# Mutating an antibody against a bacterial flagellar protein

The starting design was an antibody Fv set against a flagellar protein from Pueribacillus theae. Its CDR-H2 loop lay along the target's strands and a neighbouring loop, while its light chain covered a helix.

Target sequence: MQPSDAHHQATGNKTNNNNFKELFKTELTNETNLKVSKHAETRFQQRGISLSNEVWKKVENAVDHARTKGVTEALVLTKEAALVVSTKNKLVITALDRKSAEEQIFTNINGTILIEK

Starting design: VH: EVQLVESGGGLVQPGGSLRLSCVASGLTFNSLEESWVRQAPGKGLEWVSAILVKWNIKYYSDSVKGRFTISRDSSMNTLYLQMDSLRVEDTAVYFCARDDFDEDDGHYNLEGGLQYWGQGTLVTVSS VL: QSVVTQPPSVSAAPGQKVTISCSGGSFNIGFGYVSWYQQLPGTAPKLLIYDNNERPSGIPDRFSGSKSGTSATLDITGLQTGDEADYYCGTSDGKKDEGVFGGGTKLTVL

Predicted structure:
Amino acid sequence: MQPSDAHHQATGNKTNNNNFKELFKTELTNETNLKVSKHAETRFQQRGISLSNEVWKKVENAVDHARTKGVTEALVLTKEAALVVSTKNKLVITALDRKSAEEQIFTNINGTILIEK
Amino acid sequence: EVQLVESGGGLVQPGGSLRLSCVASGLTFNSLEESWVRQAPGKGLEWVSAILVKWNIKYYSDSVKGRFTISRDSSMNTLYLQMDSLRVEDTAVYFCARDDFDEDDGHYNLEGGLQYWGQGTLVTVSS
Amino acid sequence: QSVVTQPPSVSAAPGQKVTISCSGGSFNIGFGYVSWYQQLPGTAPKLLIYDNNERPSGIPDRFSGSKSGTSATLDITGLQTGDEADYYCGTSDGKKDEGVFGGGTKLTVL
């Protein structure tokens, strides 16, 4: 299978024709990688928070852009989740579903990124 | 040497309140996760609450959610647990605990391992 | 009862090896990272293993951890009488976004 970890629900079709993962990986070789902490990885899997490859790529690009604007700690809001990201270290620190995030008062955030999906 | 010292335990009636404090000394690194863990007499460890200190993200076990509030003084090395609407089943020794994390080398090793523990403070809820 | 289970007790003679198990499911041990703690009588817990198989500084290599699927184990070799304690595994419960400990295992060194 091609680019990125196709553990995303590749419904279908055998499609992800294979070339999807390879293309995704190729695009990422020229950019700084956004990493996921062990804590955040656990939360993604344990809470069933799922970001499509498309959304993930948007997050990575937005984090890179925010970093050029001097953002060091970002709150990234997607339709399904709130991510706390160290843009300085290019690392997702933790993830919460949107309801859980509504119960929090986040501090030390100097940038907010909204992703429509 | 890192030391954590809990205080604020005592005897309280059901429905009452207590505030636990955990003061750290000797700690020179940023701690990312600070936790409360309790142990009822003769029983095992039970996770109660944690806070990701830098971002003020708070988590609670279902058994205490809505009744307990974790907080941290941003200018001090002090972790708090405000316990309201106490019940007999909240009787336990309460420990504070922290991870061991080094942010300066650019690696976040955010494991669930609690490296530093206090000695515990006893909370007894009894009529 | 914890959703993560441990045998209530194990025993062996000095110098021997014991294995303590920690069993759970996909949404705790399976996806999570496992830590192990030693609690001597009347004391606070002490971290022995984190991240499934890593030892903090100061923990001798006769303590080792591993994880496979939804189970984790702590192996203690070269048992010493000072190893008599309660042992707990810890992980997170992804369904509830909480920490969770196993029920504990009493190790007796005979």

All structures here were computed, and each effect on binding reflects a prediction model's assessment of the interface, with nothing measured. Binder residues carry H: (heavy) or L: (light), target residues have no prefix, and numbering is sequential along each chain. Each design was built on the best so far, called the reference.

## 1. H:K58Y + L:G32L + L:Y33W

H:Lys58 made a backbone hydrogen bond to Gln104, L:Gly32 grazed Thr42 and Gln46, and L:Tyr33 lay against Lys38 while hydrogen-bonding to Glu41. With all three enlarged, predicted binding was far weaker, and the start remained the reference. No reliable pose emerged, so crowding at the helix is only a guess.

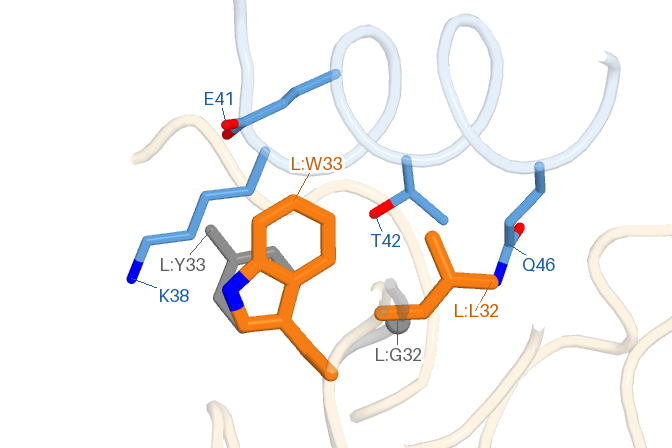
L:Y33W and L:G32L overlaid on the reference pose, with old side chains gray, new ones orange, and target Lys38, Glu41, Thr42 and Gln46 blue. Dashes in these pictures mark polar contacts in a single prediction; the discussion ignores those that don't recur across predictions.

## 2. H:N56Q + H:Y59L + L:D51E

H:Asn56 hydrogen-bonded to the Ile105 backbone and H:Tyr59 to Thr94, while L:Asp51 formed a salt bridge with Lys38. This design underperformed badly in silico, gave no trustworthy pose and was dropped. Leucine lacks tyrosine's hydroxyl, and the two longer polar side chains may have overshot their partners.

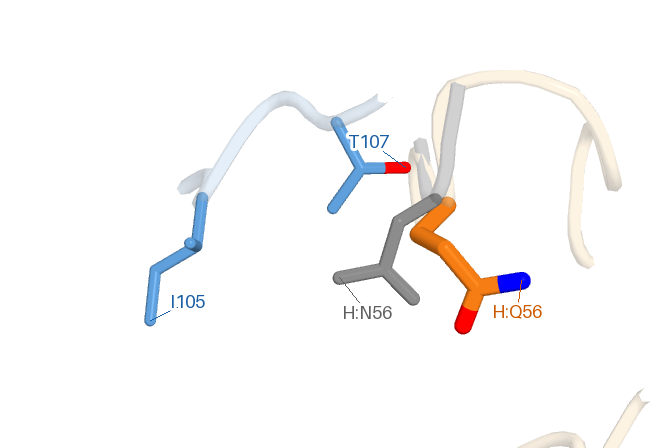
H:N56Q overlaid on the reference pose beside Ile105 and Thr107.

## 3. H:W55Y

H:Trp55 rested on Val84 and Ile93, hydrogen-bonded to Glu73 and paired backbones with Thr107. Tyrosine was predicted to stabilize the complex and entered the reference.

It kept those contacts and added packing against Glu73 and Ile109, although H:Ile57 left Val84. The smaller ring probably fitted this hydrophobic patch better while still offering the acid a hydrogen-bond donor.

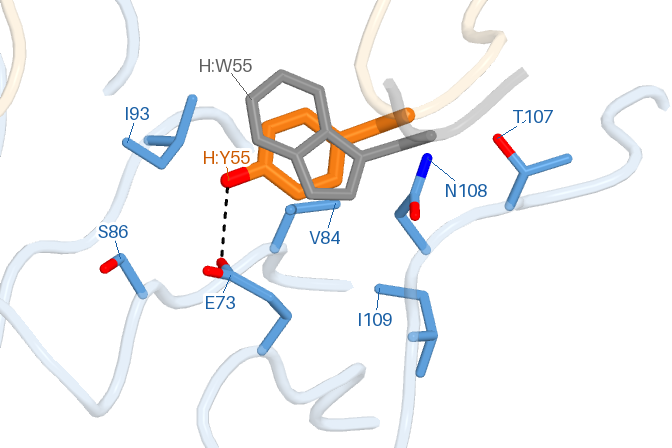
H:W55Y among Glu73, Val84, Ile93, Thr107 and Ile109.

## 4. H:G106P + H:Y108F + L:F31N

H:Gly106 had no lasting contact, H:Tyr108 leaned on Lys35 and Leu91, and L:Phe31 on Gln45 and Gln46. The modelled interaction got stronger, and all three mutations were kept.

In a shifted pose, neither new heavy-chain residue held the target, while L:Asn31 still met both glutamines. H:Leu52 reached His39, and backbone hydrogen bonds formed to Asn89 and Gln46. Asparagine may suit the polar helix and proline may stiffen CDR-H3, but their effects were not separated.

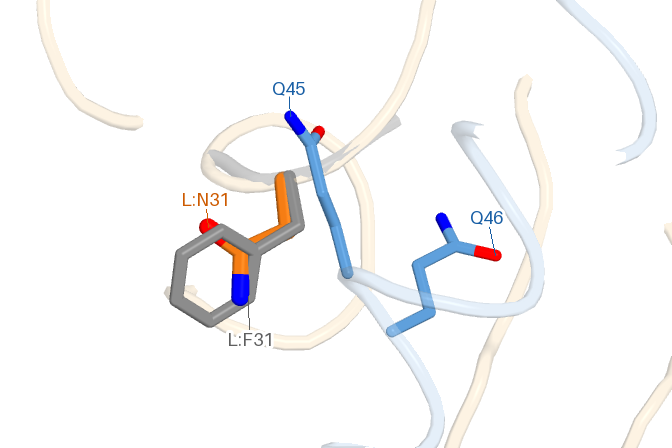
L:F31N beside Gln45 and Gln46, with the old binder overlaid on the new pose.

## 5. H:E34M + H:E103L

H:Glu34 had no regular target partner, whereas H:Glu103 made a backbone hydrogen bond to Asn89 and sat near the like-charged Glu73. The double mutant outperformed the reference in silico and replaced it.

The pose moved again, and H:Asp104 lost its bonds to Lys88 and Asn89. H:Leu103 kept the backbone bond and settled against Ile93, while H:Met34 made no steady contact. Trading charge repulsion for hydrophobic packing is a plausible cause, though methionine may have contributed.

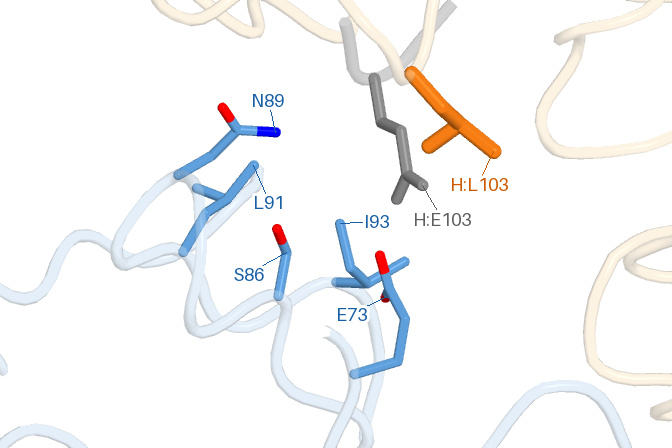
H:E103L near Glu73, Asn89, Leu91 and Ile93.

## 6. H:Y55S + H:P106Y + H:G112Q

H:Tyr55 engaged Glu73, Val84, Thr107 and Ile109, H:Pro106 brushed Asn89, and H:Gly112 had no consistent contact. By the model, this design was much less likely to bind, and it was discarded. There was no dependable pose, but serine was probably too small to replace the ring. The other mutations may also have hurt.

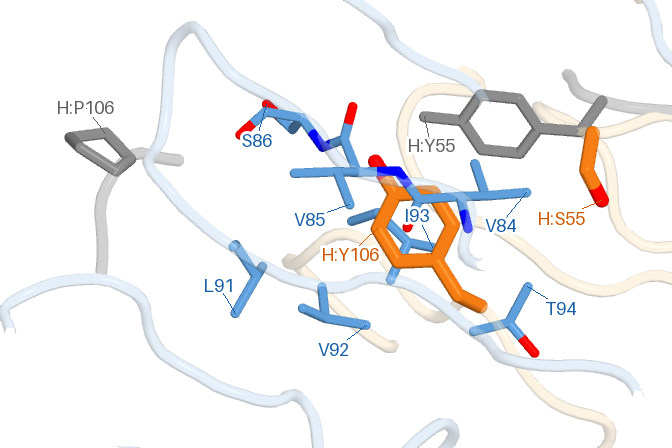
H:Y55S and H:P106Y overlaid on the reference pose near Val84, Leu91 and Ile93.

## 7. H:Y59W + H:F108G + L:G94K

By now H:Tyr59 only skimmed Arg43, Arg47 and Leu96, H:Phe108 rested on Leu91, and L:Gly94 grazed Gln46 and Arg47. Predicted binding was weaker, so the reference stood.

H:Trp59 reached His39 and Arg43, and L:Lys94 met Gln46. However, the binder shifted, losing packing on Leu91, Thr94 and Lys38, which may have outweighed those gains.

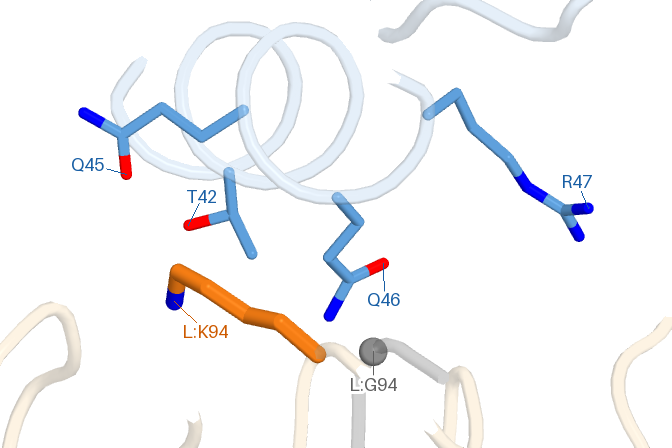
L:G94K beside Thr42, Gln45, Gln46 and Arg47.

## 8. H:Y55W + L:N53D

H:Tyr55, which touched Val84 and Ile109, reverted to tryptophan, and L:Asn53, without a steady contact, became aspartate. The pair was predicted to destabilize the complex and was not kept.

Tryptophan preserved the bonds to Glu73 and Thr107 but touched Ile93 instead of Ile109, and L:Asp53 found no partner. This agrees with the preference for tyrosine in design 3.

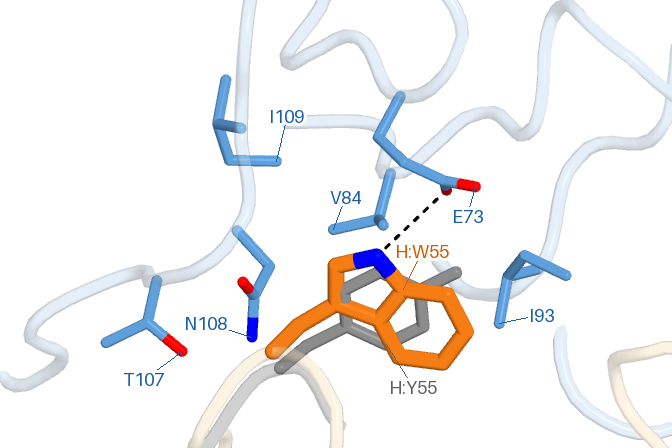
H:Y55W among Glu73, Val84, Ile93, Thr107 and Ile109.

## 9. H:Y55D + H:D105L

Aspartate replaced H:Tyr55, the hydrogen-bond partner of Glu73, and leucine replaced H:Asp105, which had no lasting contact. The modelled interaction got far weaker, leaving the reference unchanged. No convincing pose formed, but a short acid at H:55 would likely repel Glu73 and leave the hydrophobic patch uncovered.

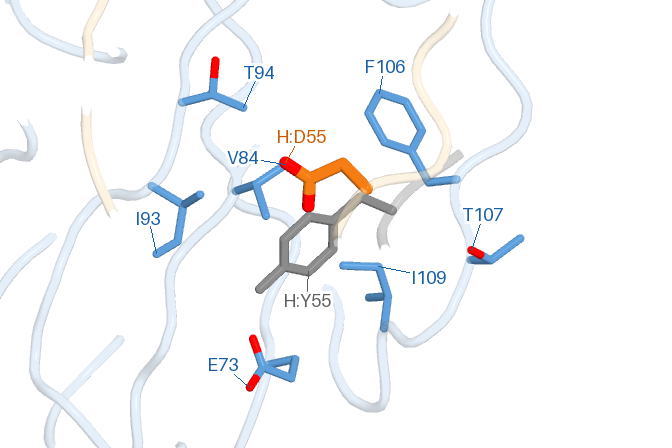
H:Y55D overlaid on the reference pose near Glu73, Val84, Ile93 and Ile109.

## 10. H:G112V + L:S92W

H:Gly112 did not engage the target, and L:Ser92 hydrogen-bonded to Gln46. Predicted binding was stronger with the larger residues, making this the new reference.

H:Val112 pressed against Lys38, while L:Trp92 covered Thr42 and Arg43 and made a backbone hydrogen bond to Gln46. Lysine and arginine have long carbon stems, so either mutation may have helped by burying nonpolar surface on this charged helix.

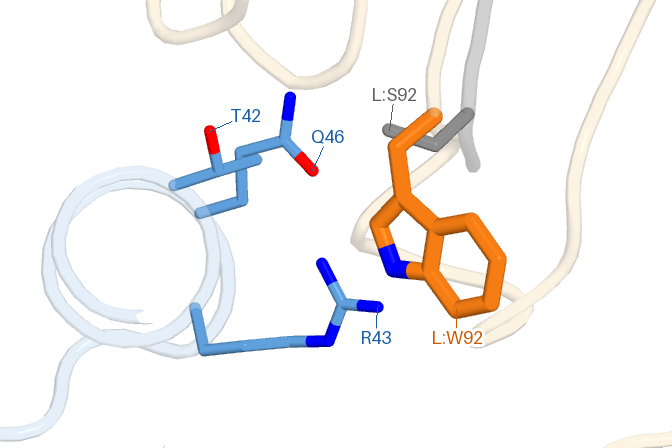
L:S92W beside Thr42, Arg43 and Gln46.

## 11. H:D99G + L:G30E

Neither H:Asp99 nor L:Gly30 touched the target consistently. The design underperformed in silico and was set aside.

The replacements found no partners either. Elsewhere, some packing was gained, but H:Leu32 and H:Leu52 left His39, and H:Asp104 approached the like-charged Glu73. Swapping glycines in and out may have reshaped the loops.

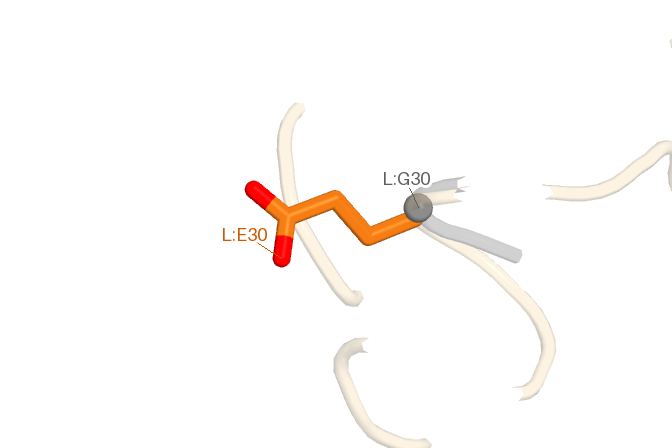
L:G30E, with no target residue close enough to draw.

## 12. H:D102P + H:D105S + H:Q115A

All three original CDR-H3 residues lacked stable target contacts. Mutating them made binding less likely, by the model, and the reference held.

The new residues were equally unengaged, so direct contacts do not explain the result. Losses elsewhere, at Asn89, Glu41 and Thr42, suggest an indirect effect.

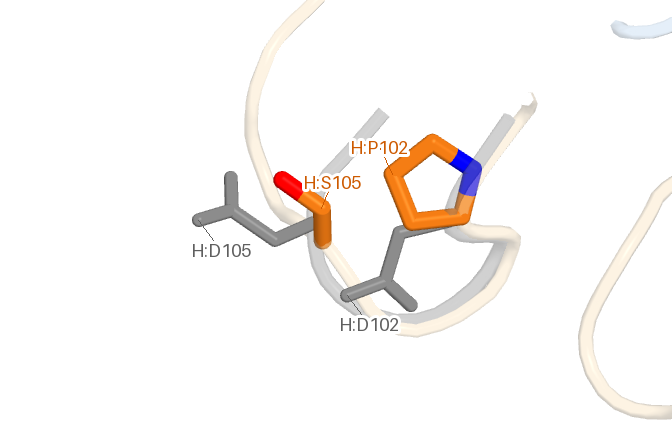
H:D105S and H:D102P, with no target residue near enough to show.

## 13. H:E33Q + H:L52N + H:H107F

H:Glu33 brushed His39, H:Leu52 sat against His39 and Thr94, and H:His107 had no regular partner. These mutations were predicted to destabilize the complex greatly and were rejected.

In an altered pose, H:Phe107 found His8, but neither H:Gln33 nor H:Asn52 held the target. Losing the leucine's packing was plausibly part of the cost.

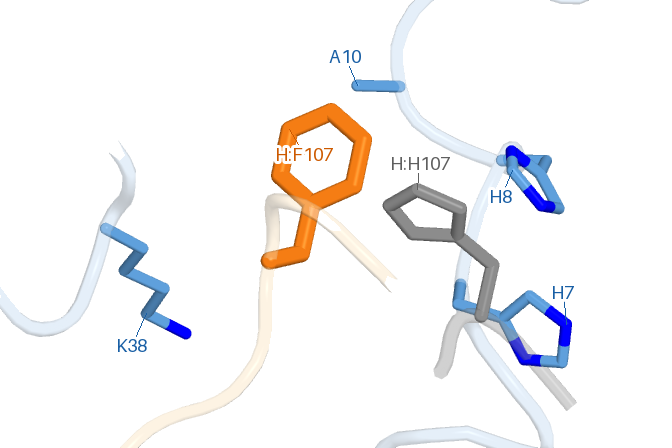
H:H107F near His7, His8, Ala10 and Lys38, with the old binder overlaid on the new pose.

## 14. H:L52Q

Here H:Leu52, touching His39 and Thr94, was mutated alone. The modelled interaction got weaker, so leucine stayed.

Glutamine held neither contact, and the hydrogen bonds from H:Leu103 to Asn89 and L:Tyr33 to Glu41 disappeared. This spot between helix and strand appears to prefer a hydrophobic side chain.

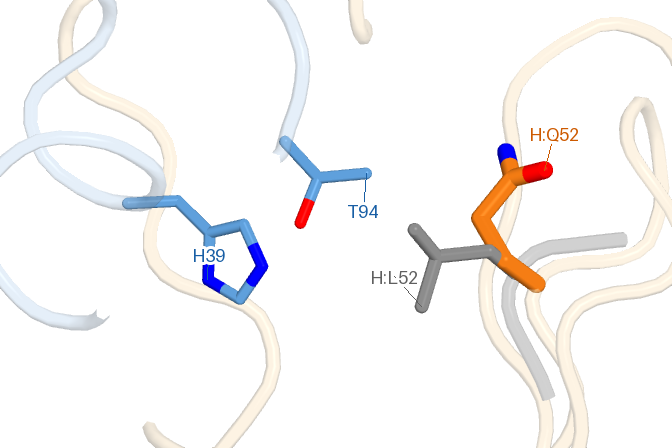
H:L52Q beside His39 and Thr94.

## The final design and what the target wants

Design 10 was the best overall, with far stronger predicted binding than the start. It carried H:E34M + H:W55Y + H:E103L + H:G106P + H:Y108F + H:G112V + L:F31N + L:S92W.

Final design: VH: EVQLVESGGGLVQPGGSLRLSCVASGLTFNSLEMSWVRQAPGKGLEWVSAILVKYNIKYYSDSVKGRFTISRDSSMNTLYLQMDSLRVEDTAVYFCARDDFDLDDPHFNLEVGLQYWGQGTLVTVSS VL: QSVVTQPPSVSAAPGQKVTISCSGGSFNIGNGYVSWYQQLPGTAPKLLIYDNNERPSGIPDRFSGSKSGTSATLDITGLQTGDEADYYCGTWDGKKDEGVFGGGTKLTVL

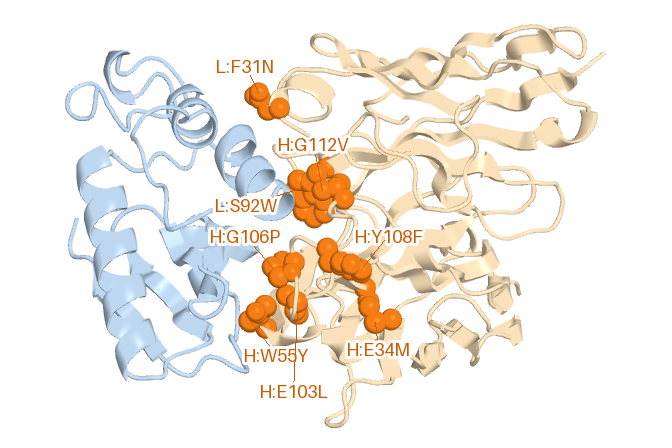
The final complex, with the target pale blue, the binder pale orange and side chains that differ from the start as orange spheres.

The predictions favor a CDR-H2 that hydrogen-bonds along the target loop from Gln104 to Asn108, with H:Lys54 pairing with Glu73. Single mutations support two choices most directly: tyrosine at H:55, combining a ring for Val84 and Ile109 with a donor for Glu73, and leucine at H:52, spanning His39 and Thr94.

Grouped mutations give more tentative support to leucine at H:103 against Ile93, and to valine at H:112 and tryptophan at L:92 against the helix. There, L:Tyr33 and L:Asp51 supply polar partners for Glu41 and Lys38.

The predictions argue against acids near Glu73, small residues at H:55 and polar amides at H:52. They also suggest caution with glycine and proline swaps in the loops, which accompanied both gains and losses even at positions without target contacts.